The surface this binder covers is largely helical: one helix carries acidic, small and amide residues, and the stretch beside it adds exposed hydrophobic side chains. It belongs to a THAP-type domain-containing protein from Macrosiphum euphorbiae, and the binder is a nanobody. Nothing here is measured in a laboratory; structures and outcomes alike are computed.

Target: MPSNNCAVIGCDTKYTDKHIIRHRFPKDEETCGVWVQKSGNNNLLNKSPLQIFNYYIICEKHFDASCSTPGFKKLIRGSIPTLNLPGYSSGYSLAKKKKSN

Starting nanobody: DVQLVESGGGLVQPGGSLRLSCAASESISRFFLMAWYRQGPGEQRELVAVIFLDGNTTYADSVKGRFTISRDNAKNMVYLLMSNLRPEDTAVYYCNRMATDPWGQGTQVTVSS

Predicted complex (target, then binder):
């Protein structure tokens, strides 16, 4: 069973928080790698996607609400964390960042 | 399975330089990251450097400022330029996409006076 500790560096979620939904890393290498990079957790870079899937989670606060299915509290396949991440930029003008992606 | 062939290792004096190469059997542009790892005698394999698909890099503290990871997607190659080598850099060096089986045979780097 994976740890209840959130893999995102700087996350204040405690492993004892009973009402926080925790999501396993995907087994898919590409998506797993994105989660690892977004997490800022360099310890995960020395582990395989299977090892990460088996032992690590990212808590729900790091995913936009559109990533979750209501009622079942599961992520839509392909979701990536985007919220409350280490090194996340703030204060940038929307006008200068507007791009199609 | 992706086959990986490391090369470019050898015997070098402290302070010297080497460039390691990694040839992959599949396009490395498919992988979100490529990385170099190393394993010294009697030690566990450790991360050395990572290059992400977006070009960002991360290095182990012990090699920062001395090693540079790069990739050439057109040639399907990953490189590790090692400068100012120290005896503690002696190890078998491996490339991989995310510590994923199978591994290549690696290439031996020996730093000795």
């Amino acid at each position: 069973m994976p740890s209840n500790n959130c893999a995102v560096i700087g996350c204040d979620t405690k492993y004892t928080d009973k009402h926080i939904i925790r999501h396993r890393f995907p087994k898919d290498e590409e998506t797993c790698g994105v989660w690892v990079q977004k997490s800022g957790n360099n310890n995960l870079l020395n582990k395989s996607p299977l090892q990460i899937f088996n032992y690590y989670i990212i808590c729900e606060k790091h995913f936009d609400a559109s990533c979750s299915t209501p009622g079942f509290k599961k992520l839509i396949r392909g979701s990536i964390p985007t919220l409350n991440l280490p090194g996340y930029s703030s204060g940038y003008s929307l006008a200068k960042k507007k791009k199609s992606n | 399975d992706v086959q990986l062939v490391e090369s470019g290792g050898g015997l070098v004096q402290p302070g010297g330089s080497l460039r390691l190469s990694c040839a992959a059997s599949e396009s490395i542009s498919r992988f979100f990251l490529m990385a170099w790892y190393r394993q010294g005698p009697g030690e566990q394999r450790e991360l050395v450097a990572v290059i992400f698909l977006d070009g960002n890099t991360t290095y182990a503290d012990s090699v920062k400022g001395r090693f540079t990871i790069s990739r050439d997607n057109a040639k399907n190659m990953v490189y590790l330029l090692m400068s100012n080598l120290r005896p503690e850099d002696t190890a078998v060096y491996y490339c991989n996409r995310m510590a994923t089986d199978p591994w290549g045979q690696g290439t031996q780097v020996t730093v000795s006076s």

Numbering runs sequentially along each chain, not by an antibody scheme. Mutated residues are always the binder's, and the partners they touch are the target's. Each mutant is compared with the parent sequence, the best design so far.

## Mutant 1: position 33

We change leucine 33 to isoleucine in CDR1, where the leucine only grazes the target's Leu45. Set against the parent sequence, this mutant is a stronger predicted binder. Ile33 packs against Gly33 and Val36 of the target. Glycine leaves a helix surface open, and the branched side chain probably fits that space. The mutation is kept.

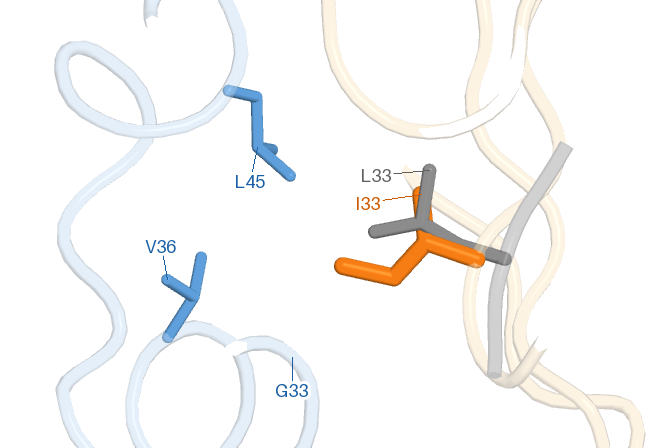
Leucine 33 to isoleucine near Gly33, Val36 and Leu45, with the old side chain gray, the new one orange and target residues blue. These views use one predicted model apiece and draw its polar contacts as dashes; the discussion ignores those that don't recur across predictions.

## Mutant 2: positions 58 and 99

We change threonine 58 to valine in CDR2 and alanine 99 to arginine in CDR3. The threonine brushes Asn42; the alanine rests on Asn46 and Lys47. All told, the mutant is predicted to bind more strongly. In a shifted pose, Val58 packs against Leu45 and Tyr92, while Arg99 hydrogen-bonds to Asn46 and touches Ser48. Either added hydrophobic contact or hydrogen bonding could be responsible. Both mutations are kept.

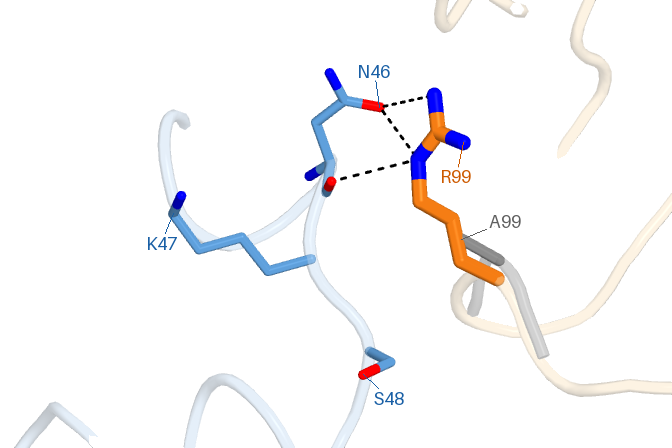
Alanine 99 to arginine near Asn46, Lys47 and Ser48, with the old binder laid onto the new pose.

## Mutant 3: positions 30 and 52

We change arginine 30 to histidine and phenylalanine 52 to tyrosine. The arginine skims Glu30; the CDR2 phenylalanine lies against Gln37 and Leu45. The predicted hold is neither firmer nor looser. His30 stays peripheral, and Tyr52 preserves the ring contacts. The binder's Arg97 loses its salt bridge to Glu29 at no net cost. The parent sequence stays.

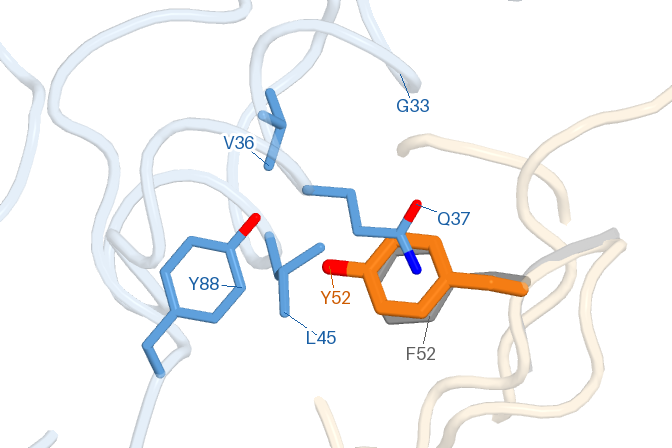
Phenylalanine 52 to tyrosine near Gln37, Leu45 and Tyr88.

## Mutant 4: positions 56 and 99

Asparagine 56 hardly reaches Gln37, and arginine 99 hydrogen-bonds to Asn46. If we change asparagine 56 to serine and arginine 99 to alanine, we see steady predicted binding. The pose shifts, Ser56 hydrogen-bonds to Gln37, and the binder's Tyr37 bonds to the backbone of Leu45. Either these compensate or the arginine contributes little. Neither mutation is kept.

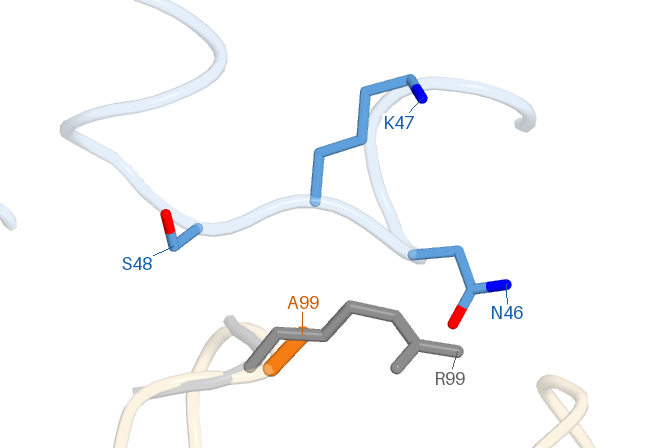
Arginine 99 to alanine near Asn46, Lys47 and Ser48, with the old binder laid onto the new pose.

## Mutant 5: positions 32 and 100

We change phenylalanine 32 to tryptophan and threonine 100 to glutamine. The phenylalanine covers Glu30, Gly33, Val34 and Gln37; the threonine only brushes Glu29 and Pro49. This mutant is a stronger predicted binder than the parent sequence. Trp32 leaves Glu30 but adds a hydrogen bond to Gln37, while Gln100 bonds to Glu29 and packs on Pro49. Both offer well-placed hydrogen-bond donors, so we cannot divide the credit. Both are kept.

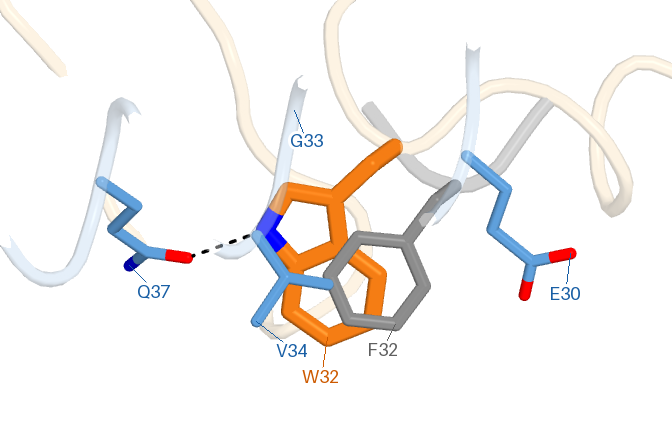
Phenylalanine 32 to tryptophan near Glu30, Gly33, Val34 and Gln37.

## Mutant 6: position 33

We change isoleucine 33 to serine, at the contact with the target's Gly33 and Val36. All told, the mutant is predicted to bind more weakly. Ser33 makes no lasting contact, probably being too short and polar for this patch.

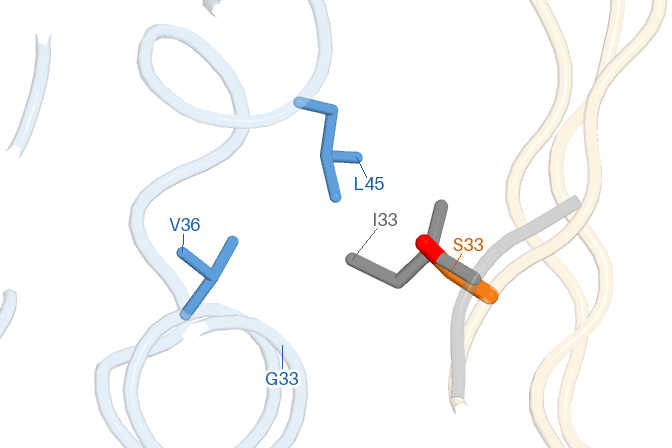
Isoleucine 33 to serine near Gly33, Val36 and Leu45.

## Mutant 7: positions 52 and 97

We change phenylalanine 52 to leucine and arginine 97 to isoleucine. The ring spans Gln37 and Leu45; the arginine forms a salt bridge with Glu29. The predicted hold is far looser. Leu52 only grazes Gln37 and Tyr88, and Ile97 touches Glu29 without pairing its charge. The binder's Trp32 also loses its hydrogen bond. Either mutation could be to blame.

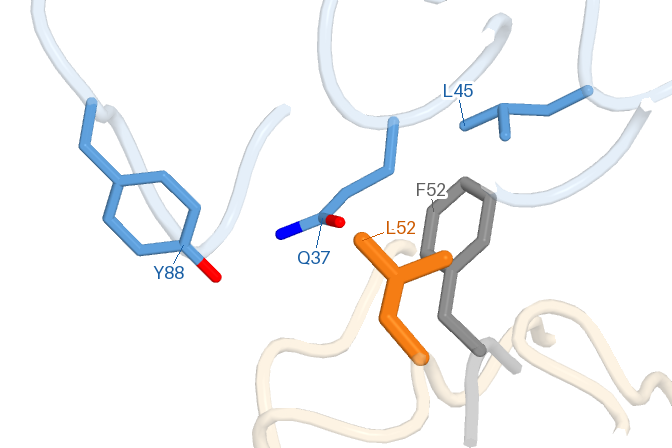
Phenylalanine 52 to leucine near Gln37, Leu45 and Tyr88.

## Mutant 8: position 58

Valine 58 sits against Leu45. If we change valine 58 to phenylalanine, we see steady predicted binding. The pose shifts, and the ring touches both Leu45 and Asn42. There seems to be room for bulk but no reward for it, so valine stays.

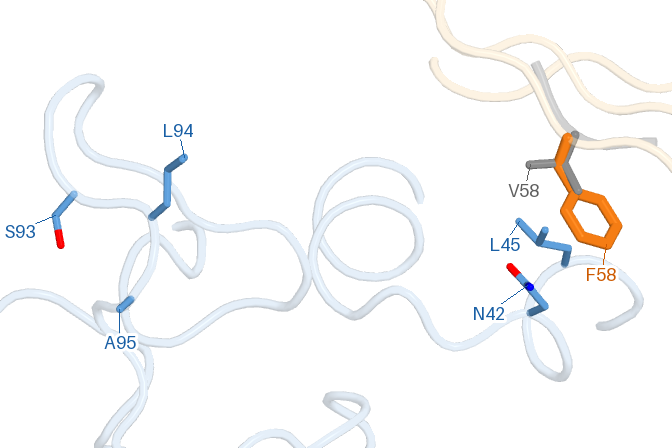
Valine 58 to phenylalanine near Asn42, Leu45 and Leu94.

## Mutant 9: positions 33 and 100

We change isoleucine 33 to lysine and glutamine 100 to alanine. The isoleucine meets the target's Gly33 and Val36; the glutamine meets Glu29 and Pro49. This mutant is a far weaker predicted binder, with no reliable pose from which to read contacts. A charge on a nonpolar patch and the removal of a hydrogen-bond donor are both plausible causes.

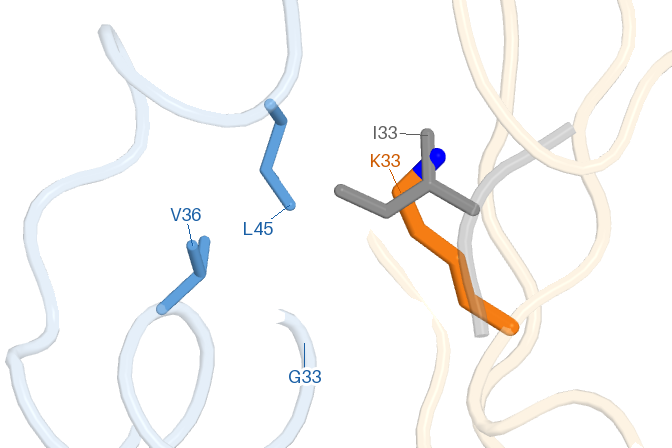
Isoleucine 33 to lysine near Gly33, Val36 and Leu45.

## Mutant 10: position 54

We change aspartate 54 to glutamate, where the aspartate hydrogen-bonds to Gln37. All told, the mutant is predicted to bind no differently. Glu54 makes the same bond, suggesting that either length of acid serves. Aspartate stays.

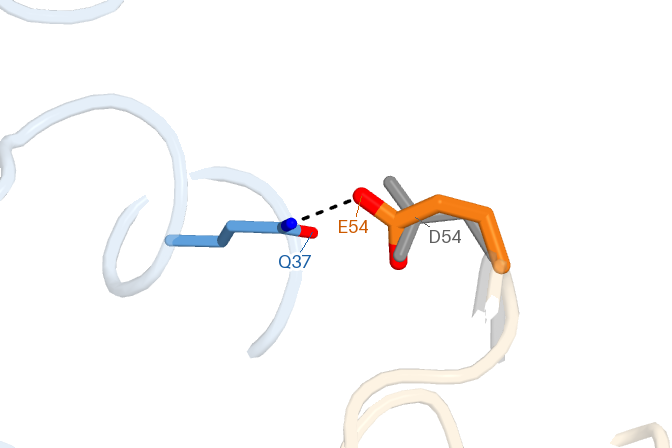
Aspartate 54 to glutamate near Gln37.

## Mutant 11: positions 31 and 52

We change phenylalanine 31 to leucine and phenylalanine 52 to tyrosine. The first rests on Glu29, the second on Gln37 and Leu45. The predicted hold is neither firmer nor looser. In a shifted pose, Leu31 hardly reaches Glu29, while Tyr52 keeps both partners. The ring at 31 looks dispensable, but neither mutation is adopted.

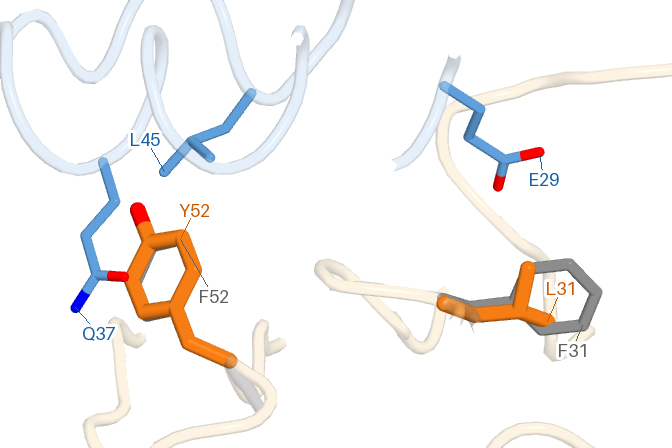
Phenylalanine 31 to leucine and phenylalanine 52 to tyrosine near Glu29, Gln37 and Leu45.

## Mutant 12: positions 97 and 98

Arginine 97 pairs with Glu29, and methionine 98 lies against Gly33 and Pro49. If we change arginine 97 to asparagine and methionine 98 to tyrosine, we see much looser predicted binding. Asn97 scarcely touches Glu29, and Tyr98 meets Cys32, Val36, Pro49 and Ile52 in a shifted pose. The lost salt bridge or the ring's bulk may outweigh those contacts.

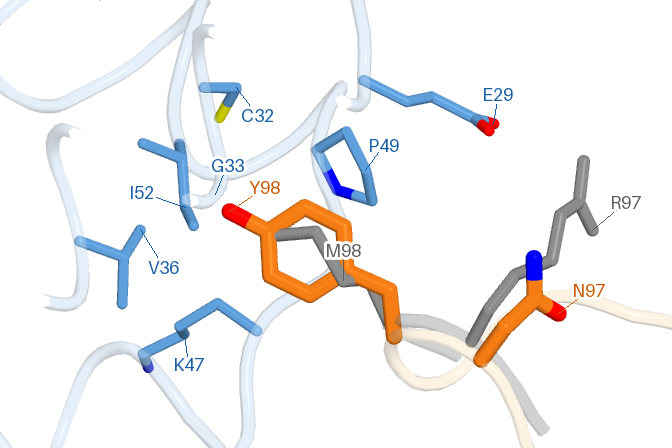
Arginine 97 to asparagine and methionine 98 to tyrosine near Glu29, Cys32, Val36, Pro49 and Ile52.

## Mutant 13: positions 31 and 97

We change phenylalanine 31 to methionine and arginine 97 to glutamate; both old residues contact Glu29. Set against the parent sequence, this mutant is a weaker predicted binder. The pose shifts, Met31 finds no steady partner, and Glu97 only grazes Glu29. Repulsion between the acids is plausible, though neither mutation is tested alone.

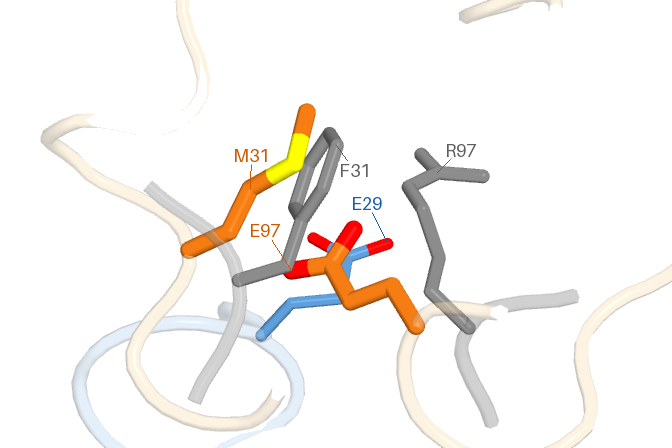
Phenylalanine 31 to methionine and arginine 97 to glutamate near Glu29.

## Mutant 14: position 52

We change phenylalanine 52 to valine, at the contact with Gln37 and Leu45. All told, the mutant is predicted to bind far more weakly. Val52 keeps Gln37 but loses Leu45. Together with the leucine and tyrosine mutants, this suggests that spanning both takes an aromatic ring.

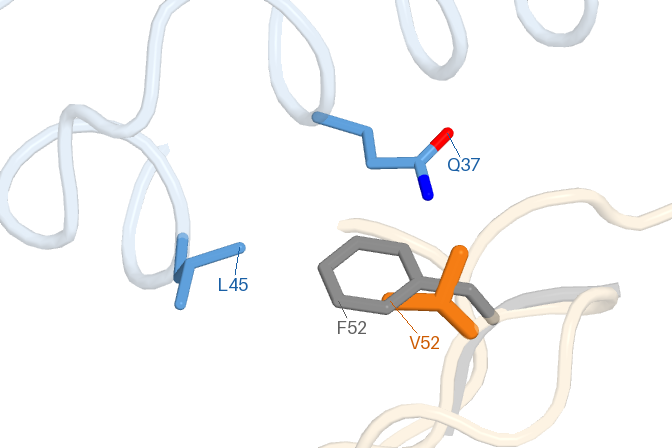
Phenylalanine 52 to valine near Gln37 and Leu45.

## Mutant 15: positions 30 and 32

We change arginine 30 to serine and tryptophan 32 to tyrosine. The arginine skims Glu30; the tryptophan covers Gly33 and Val34 and bonds to Gln37. The predicted hold is neither firmer nor looser. In a shifted pose, Ser30 remains marginal, while Tyr32 keeps the tryptophan's contacts and adds Glu30. Either donor-bearing ring seems adequate, and the parent sequence stays.

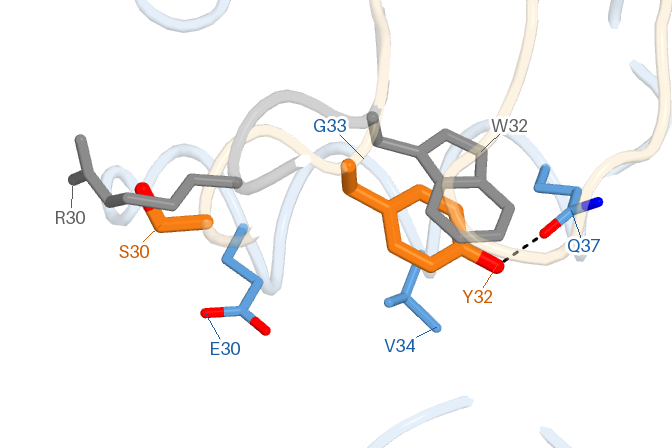
Arginine 30 to serine and tryptophan 32 to tyrosine near Glu30, Gly33, Val34 and Gln37.

## Mutant 16: positions 33 and 56

Isoleucine 33 packs against the target's Gly33 and Val36, and asparagine 56 brushes Gln37. If we change isoleucine 33 to threonine and asparagine 56 to leucine, we see looser predicted binding. Leu56 gains packing on Gln37 and Leu94, but Thr33 only grazes the glycine. The serine mutant makes position 33 the likelier cause.

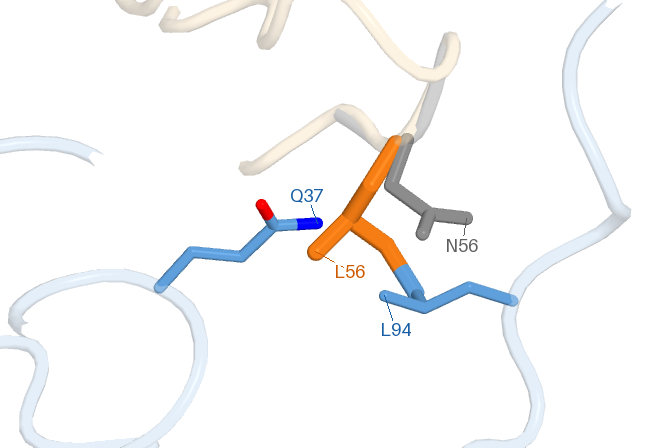
Asparagine 56 to leucine near Gln37 and Leu94, with the old binder laid onto the new pose.

## Mutant 17: position 99

We change arginine 99 to aspartate, where the arginine bonds to Asn46 and touches Lys47. This mutant is predicted to be an equivalent binder. Asp99 makes only glancing contact with Asn46, Lys47, Ser48 and Gln51. Since even charge reversal is tolerated, the arginine's hydrogen bond probably matters little. The parent sequence stays.

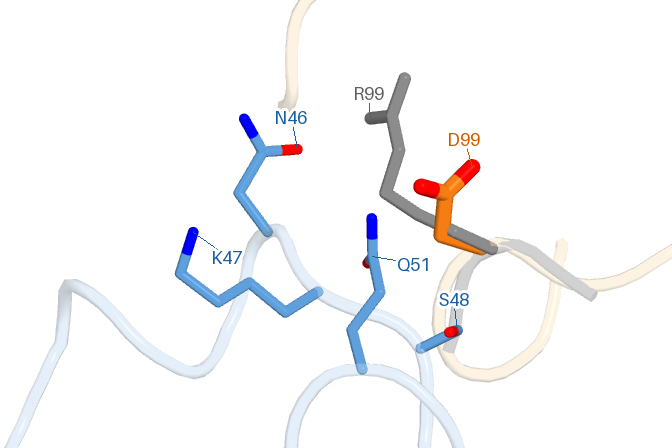
Arginine 99 to aspartate near Asn46, Lys47, Ser48 and Gln51.

## Mutant 18: position 33

We change isoleucine 33 to alanine, again facing the target's Gly33 and Val36. All told, the mutant is predicted to bind far more weakly. Ala33 has no steady contact, so being nonpolar seems insufficient without reach. The contacts do not explain why alanine fares worse than serine.

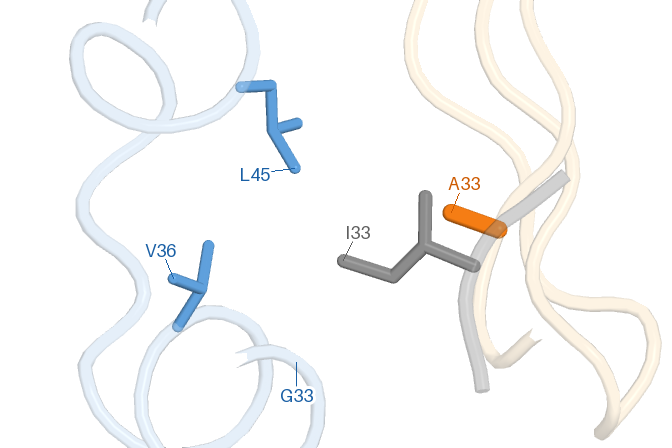
Isoleucine 33 to alanine near Gly33, Val36 and Leu45.

## Mutant 19: positions 33 and 98

We change isoleucine 33 to histidine and methionine 98 to lysine. Both old residues touch the target's Gly33, with the isoleucine also on Val36 and the methionine on Pro49. The predicted hold is far looser, and no trustworthy pose emerges. Polar groups probably suit this nonpolar surface poorly, but we cannot separate the two mutations.

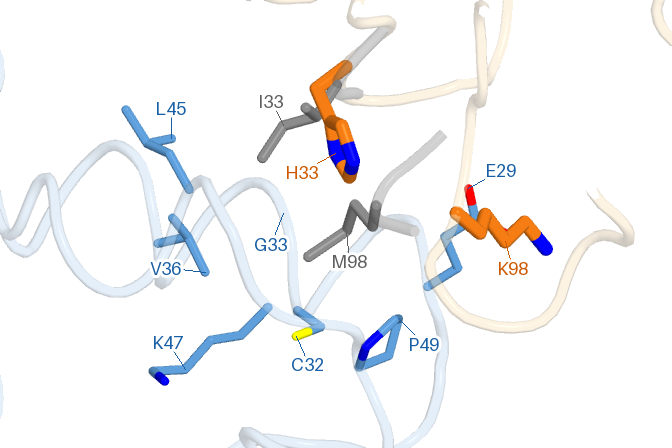
Isoleucine 33 to histidine and methionine 98 to lysine near Gly33, Val36 and Pro49, with the mutant laid onto the earlier pose.

## What the target wants

The best design is mutant 5, carrying Trp32, Ile33, Val58, Arg99 and Gln100. It is predicted to bind far better than the starting nanobody, with a confidently modelled interface.

Final nanobody: DVQLVESGGGLVQPGGSLRLSCAASESISRFWIMAWYRQGPGEQRELVAVIFLDGNTVYADSVKGRFTISRDNAKNMVYLLMSNLRPEDTAVYYCNRMRQDPWGQGTQVTVSS

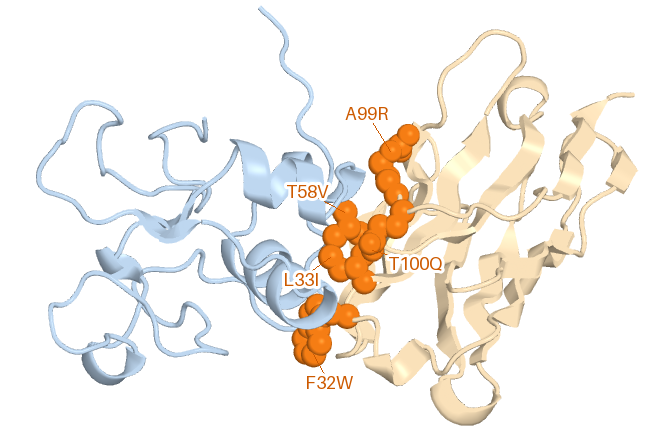
The whole final complex, with the target pale blue, the binder pale orange and side chains that differ from the start as orange spheres.

The predictions most clearly favor isoleucine at binder position 33, against the target's Gly33 and Val36, and phenylalanine or tyrosine at 52, spanning Gln37 and Leu45. The target's Leu45 also meets the binder's Leu47, Val50 and a hydrophobic residue at 58. Its Gln37 takes hydrogen bonds from tryptophan or tyrosine at 32 and an acid at 54.

In CDR3, the predictions favor keeping Arg97 and Gln100 toward the target's Glu29, and Met98 against its Gly33 and Pro49, although these are only tested in double mutants. Binder positions 30 and 99 appear permissive. The choices to avoid are small or polar residues at 33, aliphatic replacements for the ring at 52 and, less certainly, giving up the arginine at 97 or the methionine at 98.